# An antibody Fv against the TGS domain of threonine–tRNA ligase

The target was the TGS domain of *Mycobacterium avium* threonine–tRNA ligase.

Target sequence: MTVPATDSWPAPIRVPAGTTAAAAVRDAGLPGRGAPDAVVVVRDASGTLRDLSWVPDTDAEVVPVA

Starting Fv, with heavy (H:) and light (L:) chains each numbered sequentially: VH: DVQLVESGGGLVQPGGSRKLSCAASGFTFSDYAMHWVRQAPEKGLEWVAYISEGGSVIYYADTVKGRFTISRDNPKNTLFLQMTSLRSEDTAMYYCAREGKSGSSYNLGLDVWGAGTTVTVSS VL: DIQLTQSPASLAVSLGQRVTISCRASESVSVSGNSFLQWYQQKPGQPPKLLIYAASNLESGVPARFSGSGSGTDFSLNIHPVEEDDIAMYFCQQSFKMPWTFGGGTKLEIK

Backbone model:
């Protein structure tokens, strides 16, 4: 698909079904738990805030909330 | 010196269209998610729409979905709300608002508001 | 959608007294030990002004006589001591999920 010309951050990251948001944040190269600027909350596609322990039932996208 | 200034309001007939603008200054506009919030005369506040920093993530209130379009032009420091199929219940003061940030990262409040622009939908 | 119910709808108090305004959410607005509940002040003819973010954090420039508390579904804004400048409407607001929603407001008057 086309790369959005104006979107640099926050970019959506994919969370495969059955995996944690924490794993997706780590795999995207974002600061993890324990880092001074760690991502600790994400927003799912519906606009709901989820903690990093969240495990979606189907493939999902999240946006980090700094 | 941080400022948001709305424009484009006015009187419009039902079924009509109106495009609101919000000019931002005094901060790096592209670093902030932006919102529209409205307030009917002597009534409460109603959140209308959200757009992410880069414009890729957008949400609308059900009351405006399909009729209103939020957009932004980051090089020009401007937020927009295109309104179509206007109804009498859309009559309100429309505010643009900046979603705040803090050093602790979880300030999802609206920390800067414009003075608003009024849209009146009347036959 | 998360409904926010404020109480009381209005009140009048004497200068120097304590005011407590309640906001109850129809479902929790807390995750990861954080509560996504804000308080705003609105004076006639002005936009809302952010007072408290994340339930208990005082926005820069807001007097220390304002404070917020609560978690989950039950939240309070406290004003002590009340001053003449505090005559306004007060709104709570949740940013936990879209659509963002506001409480119905509380009118504070000084008698």
């Amino acid at each position: 698909m086309t790369v959005p010309a104006t979107d640099s951050w926050p970019a959506p990251i994919r969370v495969p079904a059955g995996t944690t948001a924490a794993a997706a944040v780590r795999d995207a190269g974002l600061p993890g738990r324990g880092a001074p600027d760690a991502v600790v909350v994400v927003r799912d596609a519906s606009g709901t805030l989820r903690d990093l322990s969240w495990v979606p039932d189907t493939d999902a996208e999240v946006v980090p909330v700094a | 010196d941080v400022q948001l200034v709305e424009s484009g309001g006015g009187l419009v007939q039902p079924g009509g269209s109106r495009k609101l603008s919000c000019a931002a200054s005094g901060f790096t506009f592209s670093d902030y998610a932006m919102h529209w919030v409205r307030q009917a005369p002597e009534k409460g506040l109603e959140w209308v729409a959200y757009i992410s920093e880069g414009g890729s993530v957008i949400y609308y209130a059900d009351t405006v979905k399909g009729r209103f379009t939020i957009s932004r032009d980051n090089p020009k420091n401007t937020l927009f709300l295109q309104m179509t199929s206007l109804r009498s219940e859309d009559t309100a003061m429309y505010y643009c608002a900046r979603e705040g940030k803090s050093g602790s990262s979880y300030n999802l409040g609206l920390d800067v508001w414009g003075a608003g622009t009024t849209v009146t939908v009347s036959s | 959608d998360i409904q926010l119910t404020q109480s009381p709808a209005s009140l009048a108090v004497s200068l120097g007294q304590r005011v407590t305004i309640s906001c109850r959410a129809s479902e929790s607005v807390s995750v990861s030990g954080n509560s996504f509940l804000q308080w705003y002040q609105q004076k006639p003819g002005q936009p809302p002004k952010l007072l408290i973010y994340a339930a208990s954090n005082l926005e820069s420039g807001v007097p220390a006589r304002f404070s917020g508390s609560g978690s989950g579904t039950d939240f309070s804004l406290n004003i002590h001591p009340v001053e003449e400048d505090d005559i306004a409407m007060y709104f709570c607001q949740q940013s936990f999920k879209m659509p963002w929603t506001f409480g119905g407001g509380t009118k504070l008057e000084i008698k």

All structures and effects on binding described here were computed rather than measured.

## CDR-H2 and the target's N-terminal loop

The first variant changed H:Glu53 to Asn in CDR-H2, and the predicted effect was positive. The glutamate had rested against target Pro10, whereas the asparagine formed a hydrogen bond with the backbone of Trp9. A shorter, neutral amide may have suited this loop better than a carboxylate, which is costly to shield from water. This variant became the best design so far.

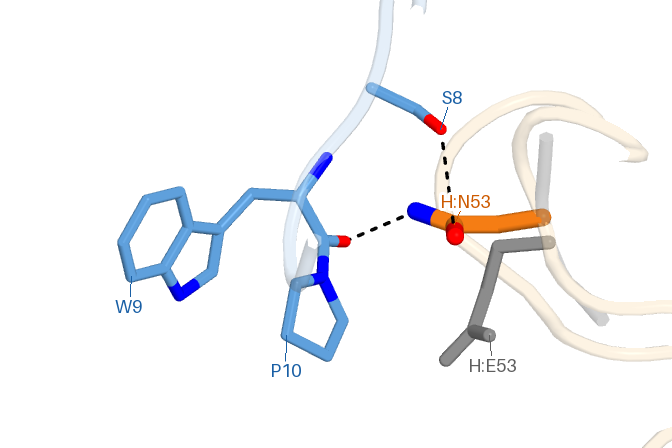
H:Glu53 to Asn beside target Ser8, Trp9 and Pro10, with the old side chain gray, the new one orange and target residues blue. Only one of the repeated predictions is pictured each time, with dashes for its possible hydrogen bonds; the text goes by what most predictions agree on, which may be fewer bonds.

Replacing H:Asn53 with His, together with L:Met98 to Asn in CDR-L3, was predicted to diminish binding sharply. No reliable complex emerged. H:Asn53 had bonded to the Trp9 backbone, and L:Met98 had lain against target Gly47 and shared a backbone hydrogen bond with it. Either a bulkier ring or the loss of methionine's nonpolar reach could have been responsible.

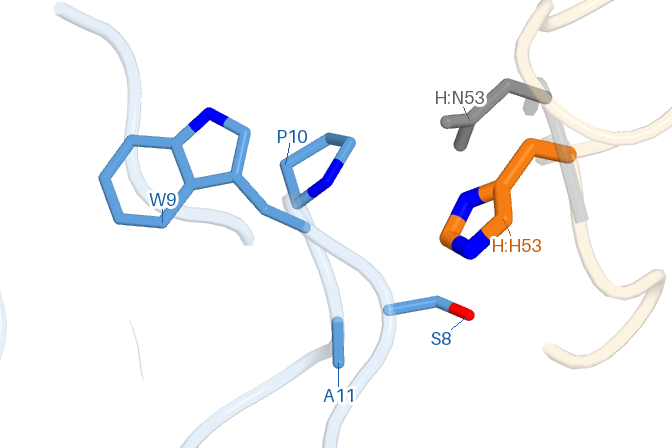
H:Asn53 to His near target Ser8, Trp9, Pro10 and Ala11.

## The CDR3 loops and the target's strands

Two CDR-L3 replacements, L:Lys97 to Arg and L:Trp100 to Tyr, were together predicted to boost binding. Arginine leaned on target Thr48 as lysine had. The tryptophan had only grazed target Arg43, but the tyrosine hydrogen-bonded to it. Arg43 also gained backbone hydrogen bonds from L:Ser95 and L:Phe96 and packing from L:Met98, while H:Tyr59 lost some contacts along target Ala45 to Gly47. A smaller ring with a hydroxyl plausibly helped Arg43 settle into the loop, although neither replacement was tested alone. Both were carried forward.

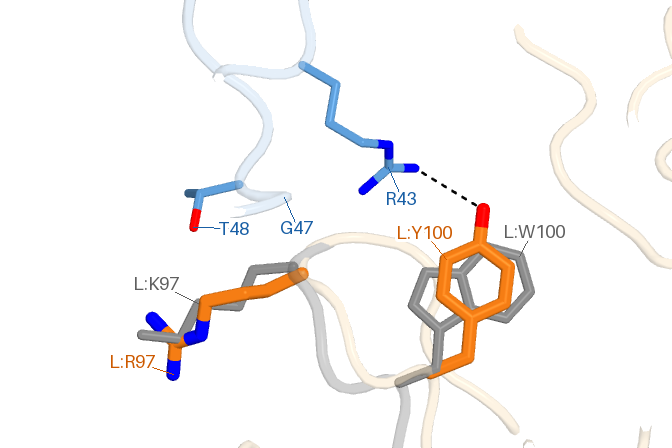
L:Lys97 to Arg and L:Trp100 to Tyr with target Arg43, Gly47 and Thr48.

In CDR-H3, H:Ser104 to Thr had an essentially neutral predicted effect. Serine had brushed the target's loop residues Pro36 and Asp37, and threonine brushed only Pro36. The extra methyl group apparently found little to contact, and serine was retained.

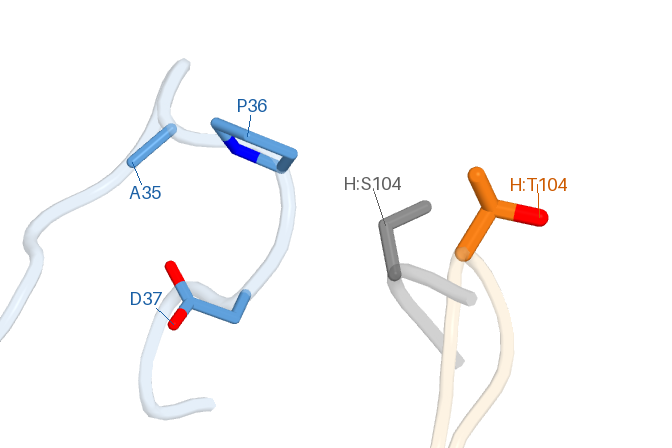
H:Ser104 to Thr near target Ala35, Pro36 and Asp37.

Further along CDR-H3, the predicted effect of H:Leu108 to Ile was negative. Leucine had packed against target Val65, whereas isoleucine made only glancing contact with Arg43, Leu49 and Val65. Elsewhere, H:Asp31 came close to the like-charged target Asp7. Since the two side chains are similarly hydrophobic, shape probably mattered, with branching nearer the backbone spoiling the fit against Val65. Leucine stayed.

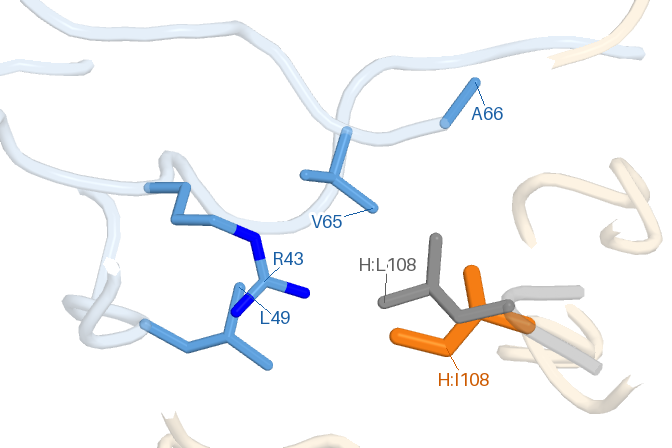
H:Leu108 to Ile among target Arg43, Leu49, Val65 and Ala66.

## The light-chain loops and their heavy-chain neighbours

A variant combining H:Val57 to Ile in CDR-H2 with L:Ser32 to Trp in CDR-L1 had a strongly negative predicted effect. The valine had sat against target Pro12 and Val63, and the serine had hydrogen-bonded to target Asp51. The variant could not be placed with confidence, so crowding by either larger side chain, or loss of the serine hydroxyl, remained only possible explanations.

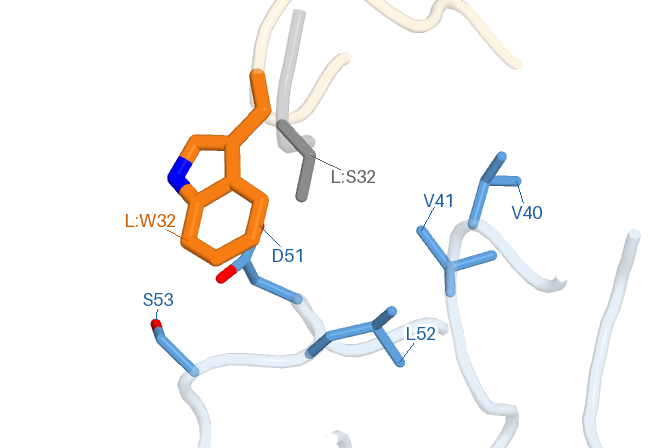
L:Ser32 to Trp, laid onto the earlier design's pose, near target Val40, Val41, Asp51, Leu52 and Ser53.

Changing L:Ser95 to Trp and L:Phe96 to Ile in CDR-L3 was predicted to diminish binding greatly, and left the binding mode unresolved. Both original residues had bonded to target Arg43 through their backbones. L:Phe96 had also packed on Thr48 and Leu49 and paired with the Leu49 backbone. Adding a large ring at one position and removing one at the next may have distorted this closely fitted segment.

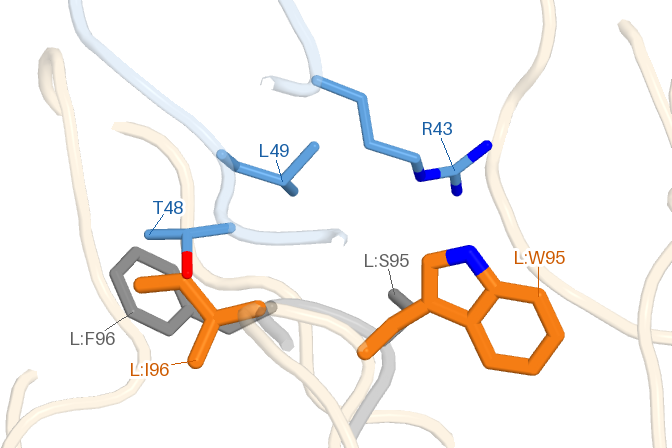
L:Ser95 to Trp and L:Phe96 to Ile with target Arg43, Thr48 and Leu49.

For H:Ser56 to Asn in CDR-H2, paired with L:Arg97 to Pro, the predicted effect was markedly negative. Again there was no dependable complex. The serine had scarcely reached target Pro12, while the arginine had packed on Thr48. Proline restricts the main chain, and it may have disturbed the backbone bonds on either side of L:97, though the asparagine could not be excluded as a cause.

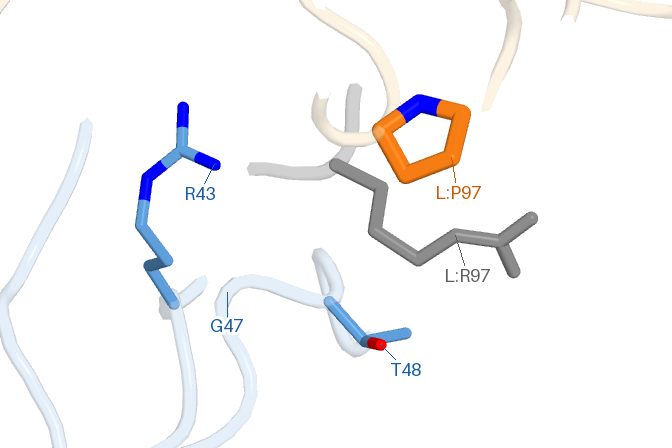
L:Arg97 to Pro near target Arg43, Gly47 and Thr48.

The next variant, H:Ser105 to Ile in CDR-H3 with L:Arg97 to Asp, was predicted to diminish binding substantially. H:105 remained in marginal contact with target Ala66. The aspartate kept the packing on Thr48 and added a hydrogen bond to it, and H:Ser52 gained one to target Asp7. However, the bonds from L:Tyr100 to Arg43 and from H:Tyr59 to the Ala45 backbone disappeared. Those losses may have outweighed the gains, but could not be assigned to either replacement.

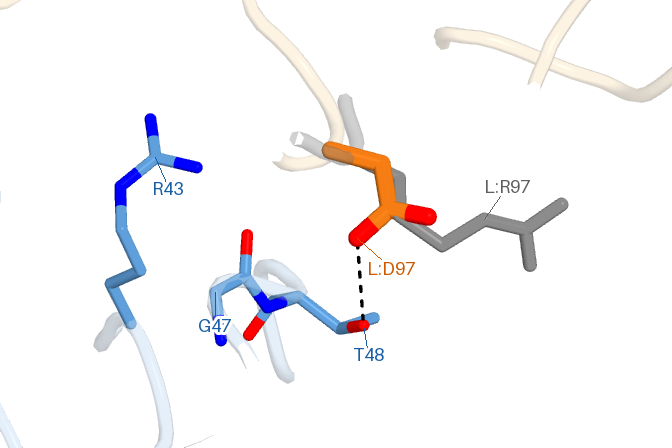
L:Arg97 to Asp near target Arg43, Gly47 and Thr48.

A large negative effect was predicted for H:Tyr59 to Arg in CDR-H2 combined with the reversion of L:Tyr100 to Trp. H:Tyr59 had packed on target Arg43 and Gly47 and bonded to the backbones of Asp44 and Ala45, while L:Tyr100 had bonded to Arg43. No credible pose remained. Tryptophan had been tolerated in the starting design, so suspicion fell more on exchanging the H:59 ring for a positive charge beside Arg43.

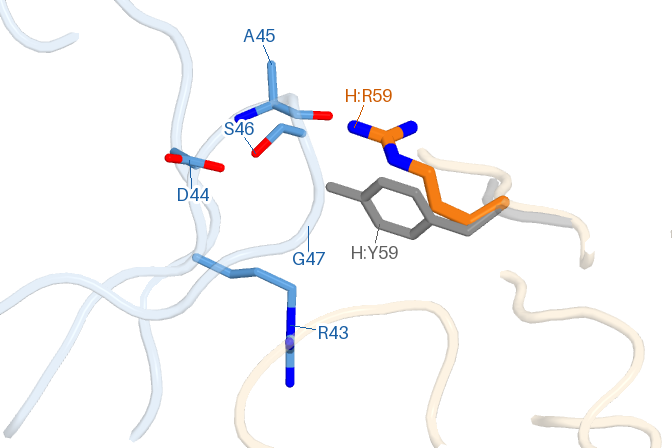
H:Tyr59 to Arg, laid onto the earlier design's pose, beside target Arg43, Asp44, Ala45, Ser46 and Gly47.

Together, H:Glu99 to Asp in CDR-H3 and L:Val31 to Ile in CDR-L1 were predicted to diminish binding severely. The glutamate had made no consistent contact with the target, and the valine had rested on target Asp51. The variant's placement was uncertain, and these contacts did not explain so large a response to such conservative replacements.

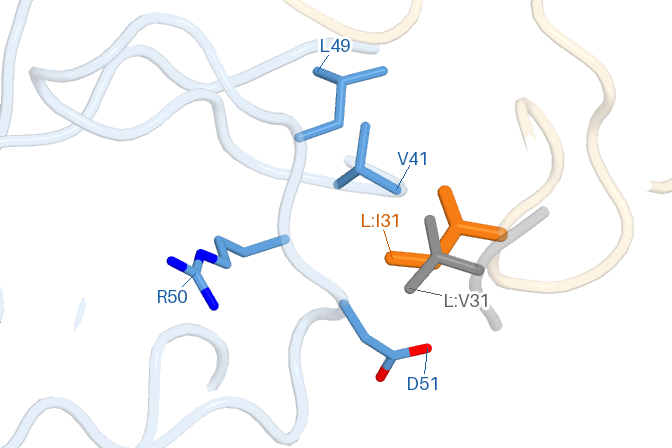
L:Val31 to Ile near target Val41, Leu49, Arg50 and Asp51.

With L:Asn34 to Ile in CDR-L1 and L:Arg97 to Thr in CDR-L3, the predicted effect was positive. Asparagine had hardly met target Val40, but isoleucine packed against it, pairing two nonpolar side chains. Threonine preserved the packing on Thr48 and added a hydrogen bond. L:Val31 gained contact with target Arg50, while L:Phe96 lost its backbone bond to Arg43. Aspartate had also bonded to Thr48 in a much poorer variant, so that bond alone did not guarantee a gain. The pair was carried forward, with the individual contributions unknown.

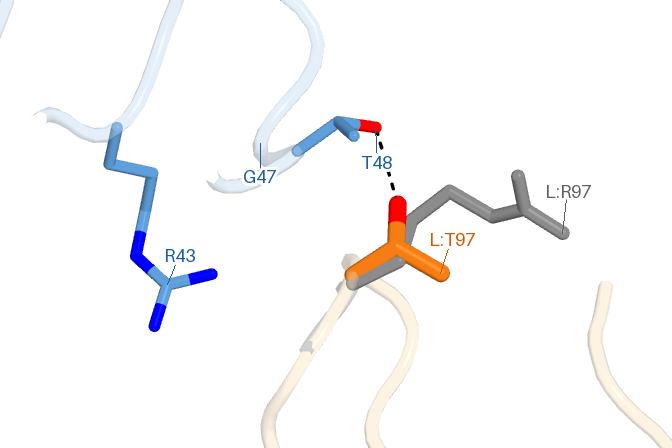
L:Arg97 to Thr near target Arg43, Gly47 and Thr48.

## CDR-H1, CDR-H2 and the target's N-terminal segment

H:Ser56 to Ala in CDR-H2 left predicted binding about level with the best design so far. Alanine packed on target Pro12, which serine had only skimmed, and H:Tyr59 gained packing on Arg43. The added contact was presumably too small to matter, and the replacement was not kept.

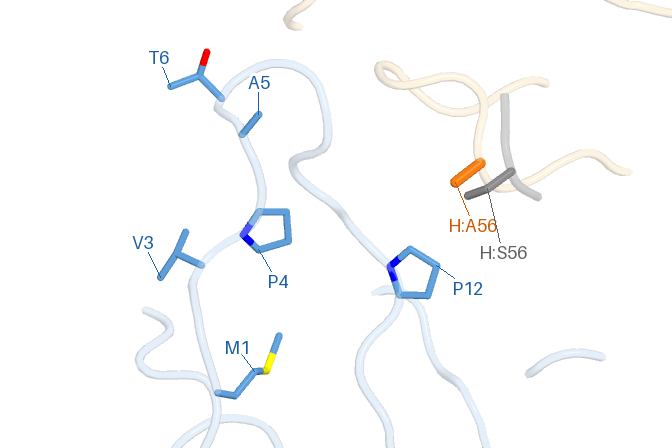
H:Ser56 to Ala near target Met1, Val3, Pro4, Ala5, Thr6 and Pro12.

In CDR-H1, the predicted effect of H:Asp31 to Val was negligible. Aspartate had lacked a stable target contact, whereas valine lay against target Asp7, and L:Val31 gained contact with Leu49. A nonpolar group probably had little to gain beside an acidic residue. Aspartate was retained.

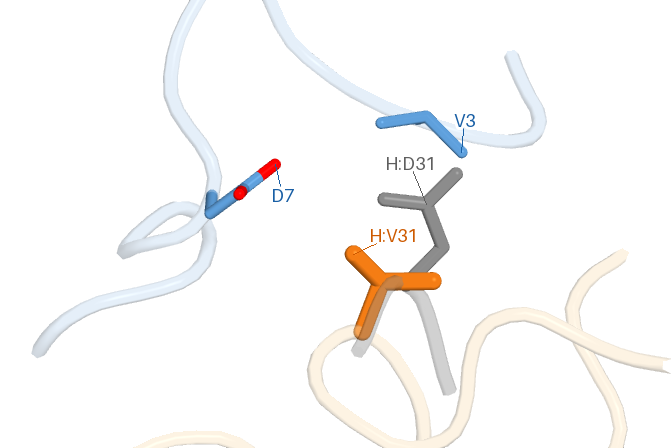
H:Asp31 to Val near target Val3 and Asp7.

H:Gly54 to Pro in CDR-H2, combined with L:Tyr100 to Phe, was predicted to diminish binding. Proline lightly touched target Pro12, where glycine had made no lasting contact. Phenylalanine packed on target Arg43 but lacked the hydroxyl to bond with it. Bonds returned between H:Tyr59 and the Gly47 backbone and between the L:Phe96 backbone and Arg43, without offsetting the decline. The missing hydroxyl or a stiffened CDR-H2 could each have contributed, and neither replacement was kept.

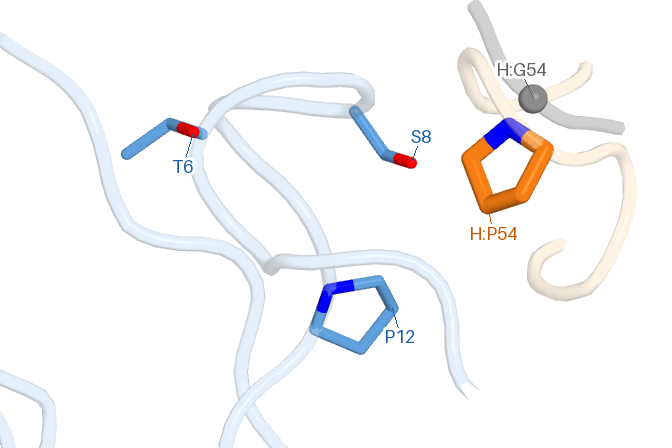
H:Gly54 to Pro near target Thr6, Ser8 and Pro12.

## The interface as a whole

The best design overall carried H:Glu53 to Asn, L:Asn34 to Ile, L:Lys97 to Thr and L:Trp100 to Tyr. Its complex was confidently modelled, and its predicted binding was far better than at the start.

Final Fv: VH: DVQLVESGGGLVQPGGSRKLSCAASGFTFSDYAMHWVRQAPEKGLEWVAYISNGGSVIYYADTVKGRFTISRDNPKNTLFLQMTSLRSEDTAMYYCAREGKSGSSYNLGLDVWGAGTTVTVSS VL: DIQLTQSPASLAVSLGQRVTISCRASESVSVSGISFLQWYQQKPGQPPKLLIYAASNLESGVPARFSGSGSGTDFSLNIHPVEEDDIAMYFCQQSFTMPYTFGGGTKLEIK

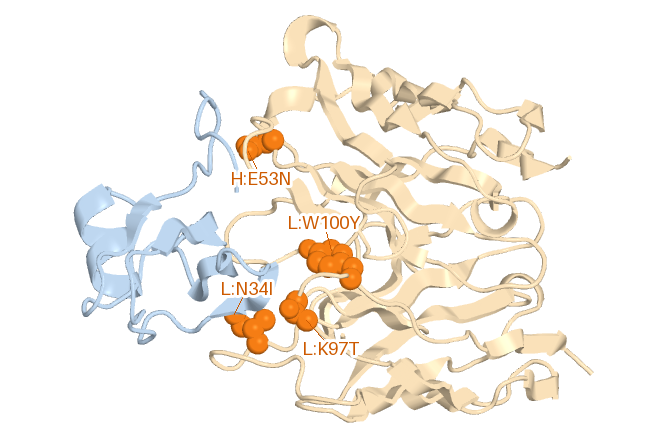
The final complex, with the target pale blue, the binder pale orange and side chains that differ from the start as orange spheres.

The predictions favored an interface built around target Arg43 to Leu49. CDR-L3 paired with this backbone through L:Phe96 and L:Met98, with a hydrogen-bonding tyrosine at L:100 for Arg43 and a small, neutral threonine at L:97 for Thr48. H:Tyr59 supplied a ring and hydrogen bonds along Asp44 to Gly47.

Around this core, the models favored nonpolar or aromatic side chains on the target's hydrophobic residues: L:Ile34 and H:Tyr106 on Val40, L:Phe36 on Val41 and Leu49, H:Val57 on Pro12 and Val63, and H:Leu108 on Val65. Small polar residues suited L:32, facing Asp51, and H:53, where asparagine in the final model packed on Pro10 rather than bonding to Trp9.

The predictions argued against isoleucine at H:108. With less certainty, because the replacements came in pairs, they also disfavored tryptophan at L:32 or L:95, proline or aspartate at L:97, and loss of the ring at L:96 or of either tyrosine beside Arg43. Small replacements at H:31, H:56 and H:104 offered no predicted benefit.